# Nanobody recognition of a GIY-YIG domain-containing protein

The target is a GIY-YIG domain-containing protein from a Dehalococcoidia bacterium.

Target sequence: MAKLRDTWLYELKDSNRIVYLGISNDPDDRVIQHRNAGKRFTHANVKSVALTRESAERREKEEIQRYQRQHGGRSPKYNRAKTY

Starting nanobody, numbered sequentially: QVQLVESGGGSVQAGGSLRLSCAASGSISSFYTVGWFRQAPGKEREGVAALSIRTLLRYYANSVKGRFTVSLDNAKNTVYLQMNSLKPEDTALYYCAASSRYSRYDLLDDGFSYWGQGTQVTVSA

Structure prediction before any mutation:
């Protein structure tokens, strides 16, 4: 069976600052969940084409690591604690 | 029945800016996604940018990231495409399109059922 490409990398931004990086097979629904959990952001962007889950997980890790290199080792605000 | 009408096209020199408008005759909130597509002469139509109406989730073709911004003015029932740092290769007929299905993340036109007539953008070297 061909590997399913049903997962997207996305970001939440507060103005120009990335506050969350994640993956989802339904980023739209995940953005609603983040708002319902009380997270503050001004907009969201899809960051990738559709990927297999495995590729998306690899990309998520790479993008968080890139953020950390640019921010003194810190993760985006909402990647540091559980988000419910 | 909802109709989409594009406006704001024109001619500019490379490096310039244009703002395209897509006005809906009915409630734009009845759609899940509104997108911008373009077709240059002799080329296939390609997706440029899209916006989820409910969440304002945005996505862009790689060729326009950082230069183009899609946005919604719900009160005016209008979606905008702000095009900055325009290049000759951005020359095309630009279409507004809408989908009544949930979420379009891939900029493929086969999920879009409502289409405008198009507005021409010409960028001179």

All structures and outcomes here come from computational prediction, and none has been measured.

## T55A

Predicted affinity rises sharply. In the binder's CDR2, T55 hydrogen-bonds to target D28 and lies against D28, V31 and I32 on a target helix. Alanine retains the D28 and V31 contacts and bonds to D28 through its backbone, so a smaller side chain may simply fit this helix better. In CDR3, R104 gains a backbone hydrogen bond to target W8, while S103 loses its bond to D28. This candidate becomes the current lead.

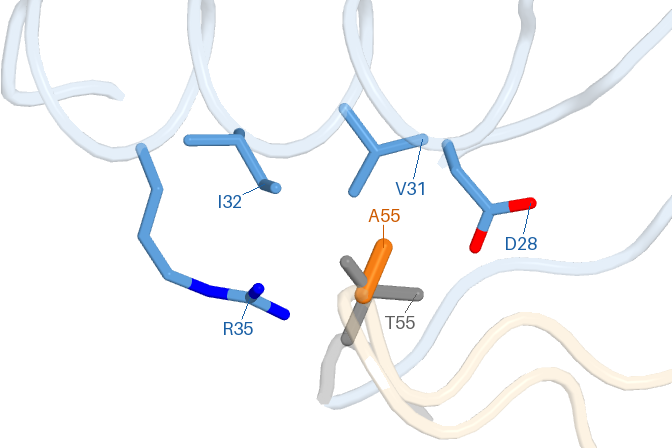
T55A near target D28, V31, I32 and R35, with the old side chain gray, the new one orange and target residues blue. Here and below, any dashes link polar atoms that lie close in one sampled model; the text follows the consensus of the predictions, so the two can differ.

## S52I/L57E

Predicted affinity falls steeply, and the candidate cannot be placed reliably. In the lead's CDR2, S52 hydrogen-bonds to target D28, and L57 lies across target P27, D28 and A44 to V46. Isoleucine lacks the hydroxyl, and glutamate would bring negative charge near D28. Either could be responsible.

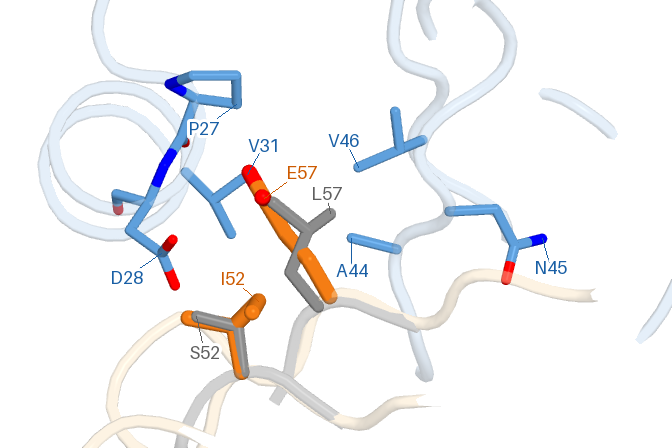
S52I/L57E laid onto the earlier design's pose, with target P27, D28, V31, A44, N45 and V46.

## R104K/Y105R

This CDR3 pair lowers predicted affinity. Binder R104 hydrogen-bonds to target R5 and W8, whereas lysine rests against target D26. Binder Y105 contacts target W8, P27 and V46 and bonds to D28, but arginine only grazes W8. New CDR2 interactions, including a salt bridge from R54 to target D28, apparently do not compensate.

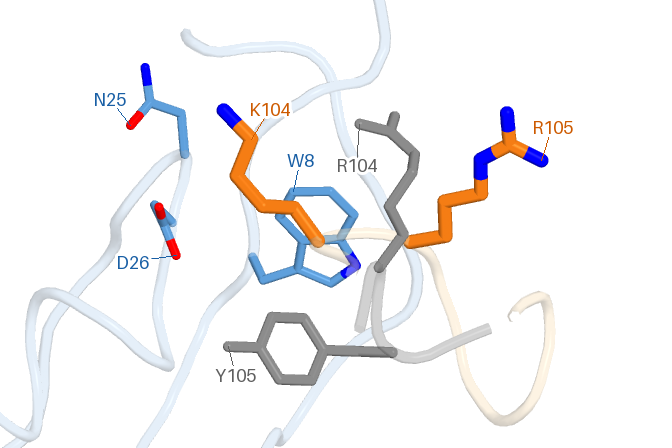
R104K/Y105R with the old binder laid onto the new pose, near target W8, N25 and D26.

## R54L/R58W

A large fall in predicted affinity follows. Both CDR2 replacements keep their neighbors, target I32 for L54 and H43 for W58, and backbone pairing with target A44 and V46 survives. However, R58's hydrogen bond to H43 disappears, as do binder Y105's links to target D28 and V46. Removing two positive charges near an acidic patch may also contribute.

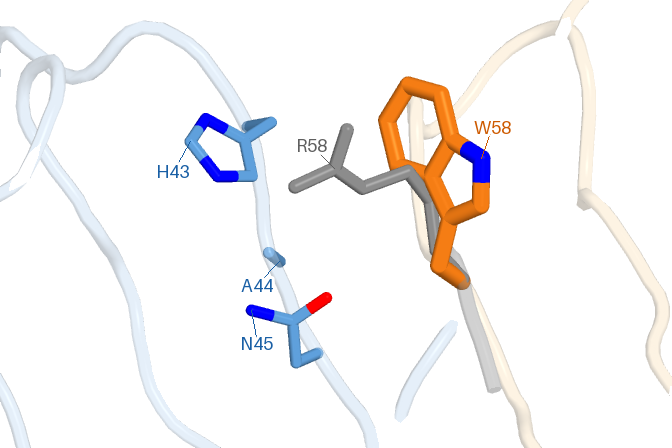
R58W beside target H43, A44 and N45.

## Y105F

Predicted affinity drops markedly. Phenylalanine still meets target W8 and V46 but loses the P27 contact and the hydrogen bond to D28. Since only a hydroxyl is removed, that polar link appears central to what tyrosine provides.

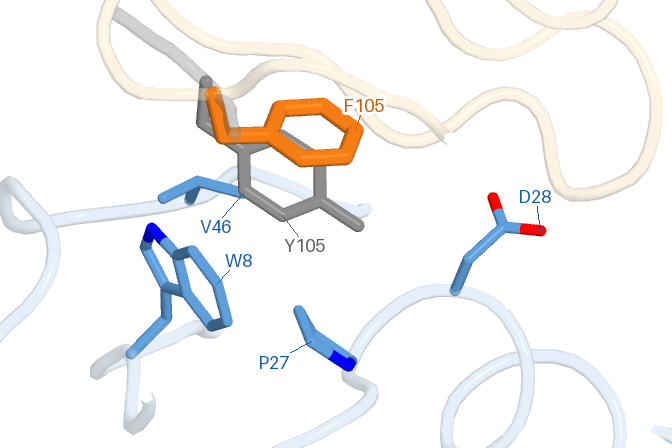
Y105F among target W8, P27, D28 and V46.

## A55R/R58N

The candidate suffers a steep fall in predicted affinity and has no dependable placement. Arginine may crowd the place where binder A55 meets target D28 and V31, while asparagine may not reproduce R58's contact with target H43. Their effects cannot be separated.

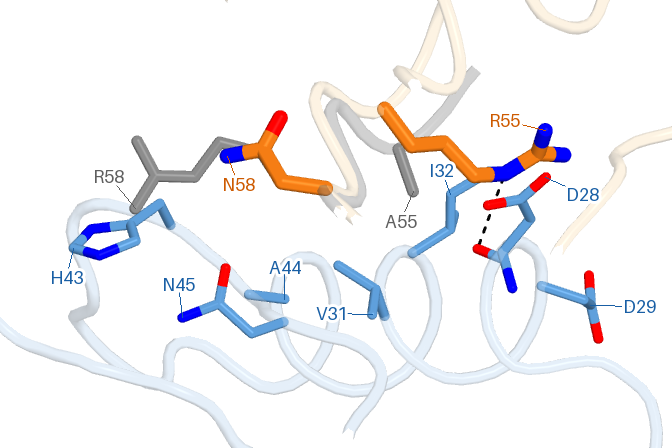
A55R/R58N with target D28, D29, V31, I32, H43, A44 and N45.

## Y105S

Predicted affinity falls far below the current lead's. Serine makes no lasting target contact, the binder shifts, and its R104 loses the backbone bond to target W8. A hydroxyl seems insufficient without the ring that positions it and covers the nonpolar surface.

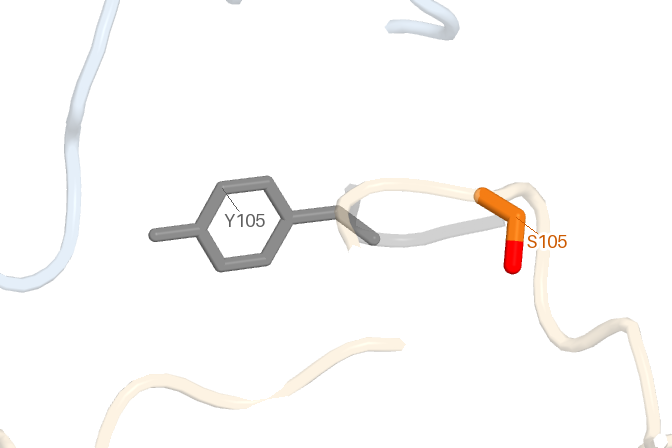
Y105S, with the old binder laid onto the new pose.

## Y105R

Predicted affinity falls, though less than with phenylalanine or serine. Arginine preserves the contacts with target W8, P27 and V46 and forms a salt bridge with D28, which plausibly limits the damage. Its flexible chain may still fit less well than a ring, and binder R104 again loses its backbone bond to W8.

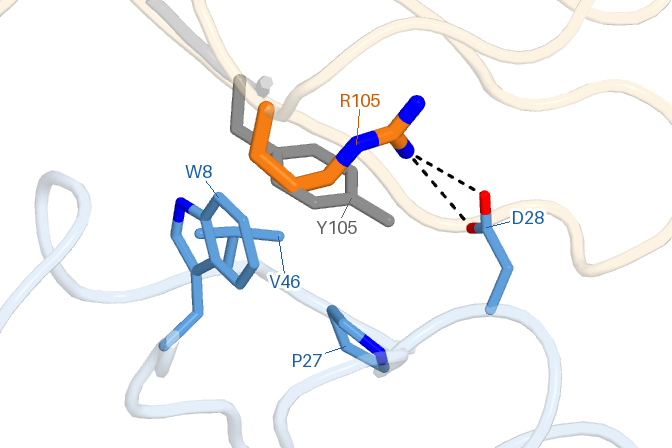
Y105R among target W8, P27, D28 and V46.

## R104Y/Y105I

Together these mutations cut predicted affinity sharply. Binder Y104 still touches target W8 but gives up arginine's hydrogen bonds. I105 contacts target V46 and bonds to W8 through its backbone, yet no longer engages P27 or D28. The lost polar links are a likely cost.

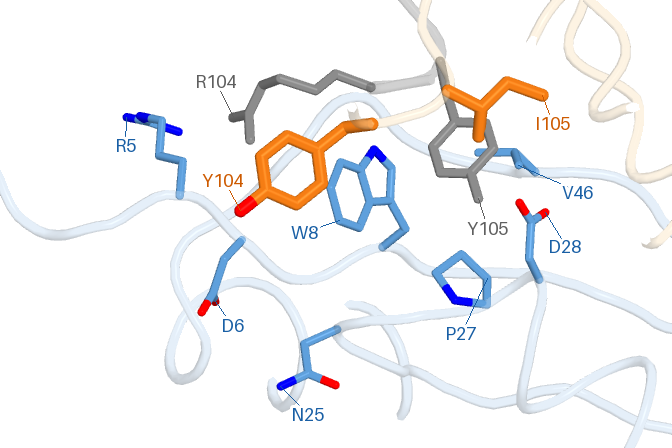
R104Y/Y105I with target R5, D6, W8, N25, P27, D28 and V46.

## S52G/Y105S

Here predicted affinity falls heavily. Binder G52 merely brushes target D28 and S105 touches only P27, so both hydrogen bonds to D28 are gone. Y105S alone already causes a large fall, leaving glycine's share unknown.

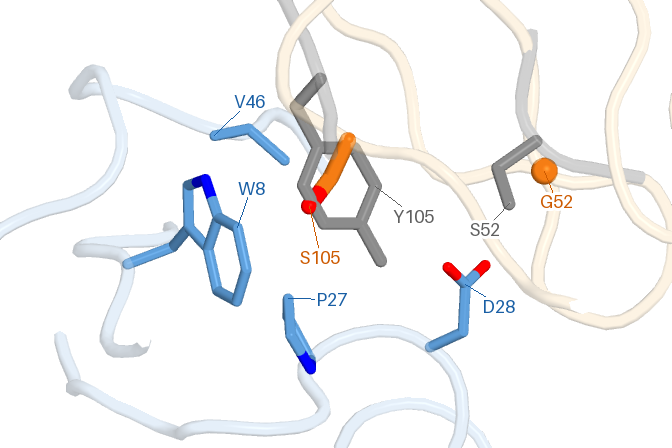
S52G/Y105S near target W8, P27, D28 and V46.

## L56A/Y102L

Predicted affinity rises. In CDR2, L56 only skims target A44, and alanine skims A44 and D28. Position 102 in CDR3 makes no persistent target contact with either residue. The contacts do not explain the gain, and neither mutation can take sole credit. Both join T55A in the current lead.

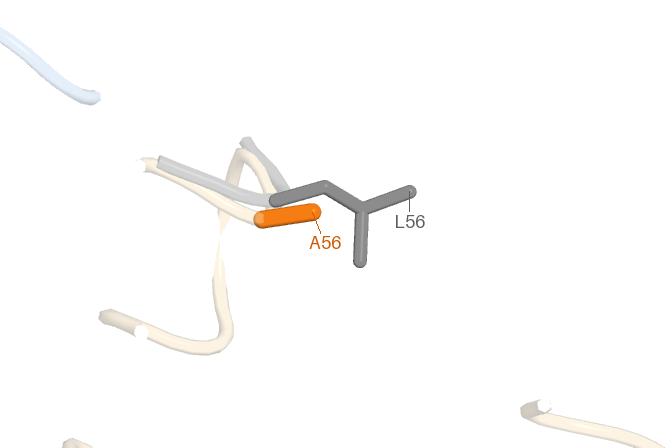
L56A in the binder's CDR2.

## R104G

Predicted affinity falls sharply against the new lead. Glycine retains the backbone bond to target W8 but loses the side-chain contact with it and the bond to the backbone of target R5. The effect seems to reach CDR2: binder R54 loses the salt bridge it makes with target D26 in this lead, and A55 loses its backbone bond to D28.

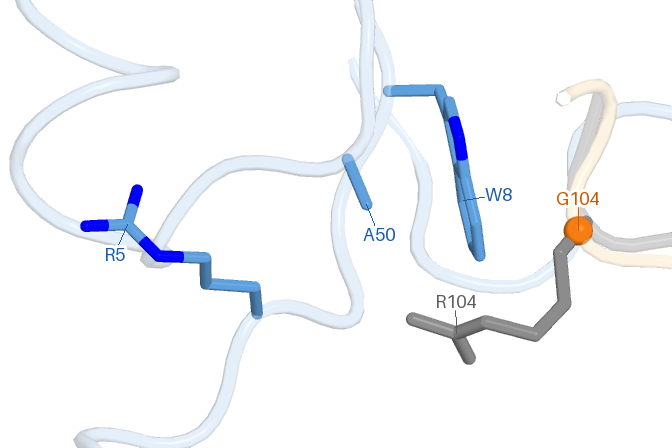
R104G near target R5, W8 and A50.

## S52R/R58S

The result is a large drop in predicted affinity. Binder R52 lies against target D28 without serine's hydrogen bond. S58 keeps the backbone pairing and adds bonds to target A44 and N45, but leaves H43. These additions apparently cannot offset the losses, which include the R54 bridge to target D26 and the A55 bond to D28.

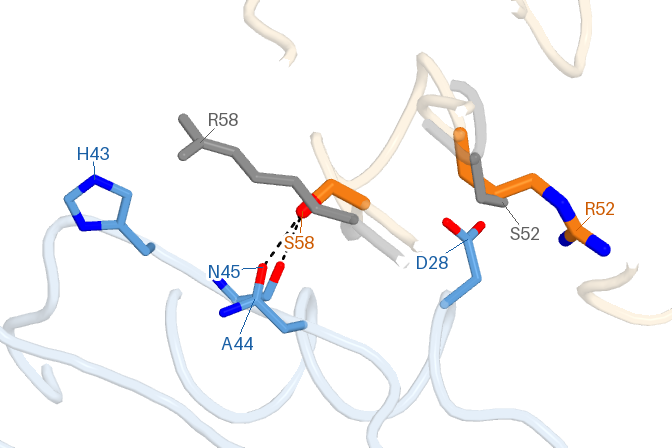
S52R/R58S with target D28, H43, A44 and N45.

## Y105V

Predicted affinity plunges, and the candidate's position on the target is uncertain. In the current lead, Y105 spans target W8, P27, D28 and V46 and bonds to both the side chain and backbone of D28. Short, nonpolar valine presumably cannot do the same.

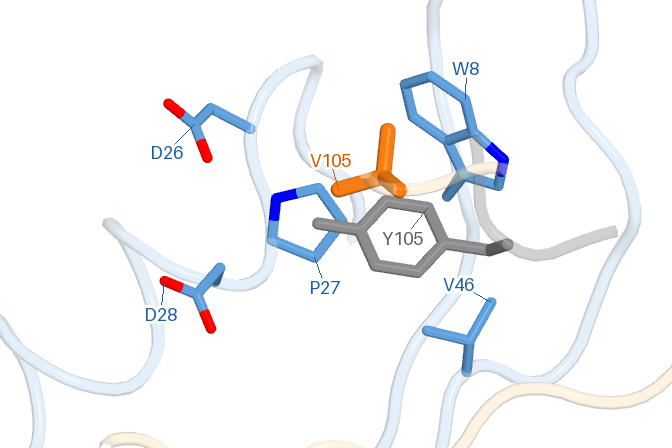
Y105V with target W8, D26, P27, D28 and V46.

## A56E/Y105M

Again predicted affinity falls substantially. Binder E56 stays peripheral, just grazing target A44, while M105 keeps only the W8 contact and makes no bond to D28. The losses at 105 are the likelier cause, although the added negative charge is not tested separately.

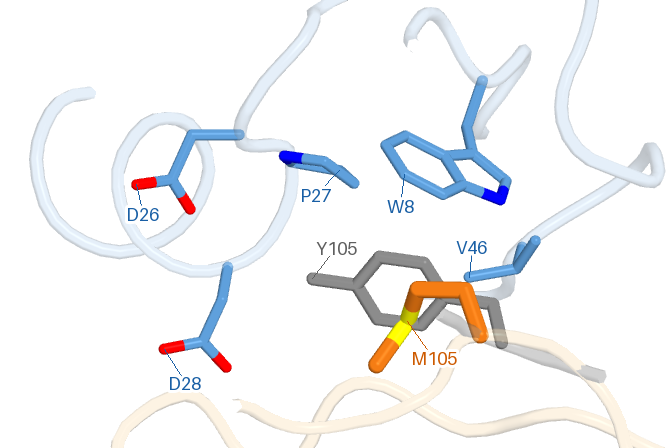
Y105M with target W8, D26, P27, D28 and V46.

## S52R/R104G

Predicted affinity falls, but less than with R104G alone. Binder R52 touches target D28 without a hydrogen bond, G104 has no stable contact, and the R54 bridge to target D26 and the A55 bond to D28 are lost. Positive charge near D28 might soften the loss, but the contacts do not establish this.

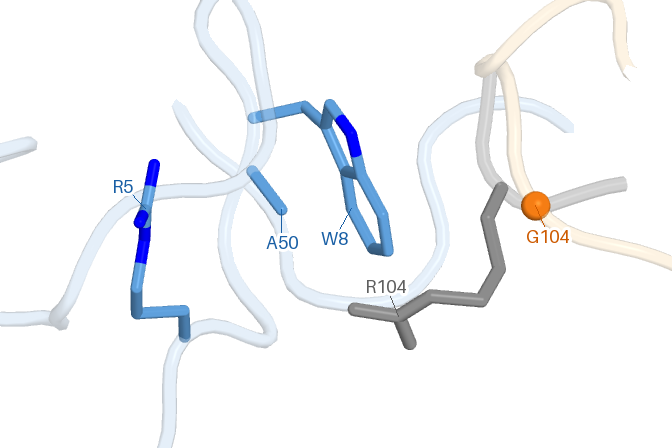
R104G beside target R5, W8 and A50.

## The final design

The best design carries T55A/L56A/Y102L. Its predicted affinity is far above that of the starting nanobody, and its interface is modelled with confidence.

Final sequence: QVQLVESGGGSVQAGGSLRLSCAASGSISSFYTVGWFRQAPGKEREGVAALSIRAALRYYANSVKGRFTVSLDNAKNTVYLQMNSLKPEDTALYYCAASSRLSRYDLLDDGFSYWGQGTQVTVSA

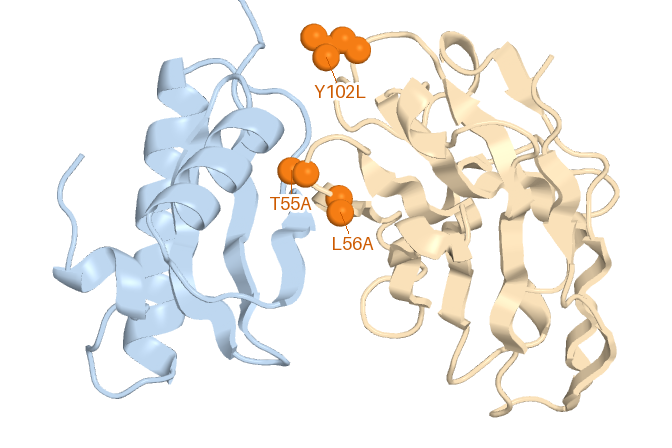
The whole final complex, with the target pale blue, the binder pale orange and side chains that differ from the start as orange spheres.

## What the target wants

The predictions favor a binder that surrounds target D28 with hydrogen-bond donors and covers the neighboring W8, P27 and V46. Tyrosine at binder position 105 does both, and every replacement tried lowers predicted affinity. Arginine is favored at 104, where it lies against target W8 and reaches the backbone of R5.

In CDR2, the predictions favor small alanine at 55 against the target helix. S52 bonds to target D28, and R54 forms salt bridges with D26 and D28. L57 and Y59 cover target V46, while R58 touches H43 and pairs its backbone with the A44 to V46 strand. Positions 52, 54, 57 and 58 are mutated only in pairs and 59 never, so their individual requirements are less certain.

The peripheral positions 56 and 102 accept alanine and leucine together, with a predicted gain. The predictions argue against removing donors to D28 or shortening the side chains at 104 and 105, and more tentatively against bulk at 55 or negative charge at 57.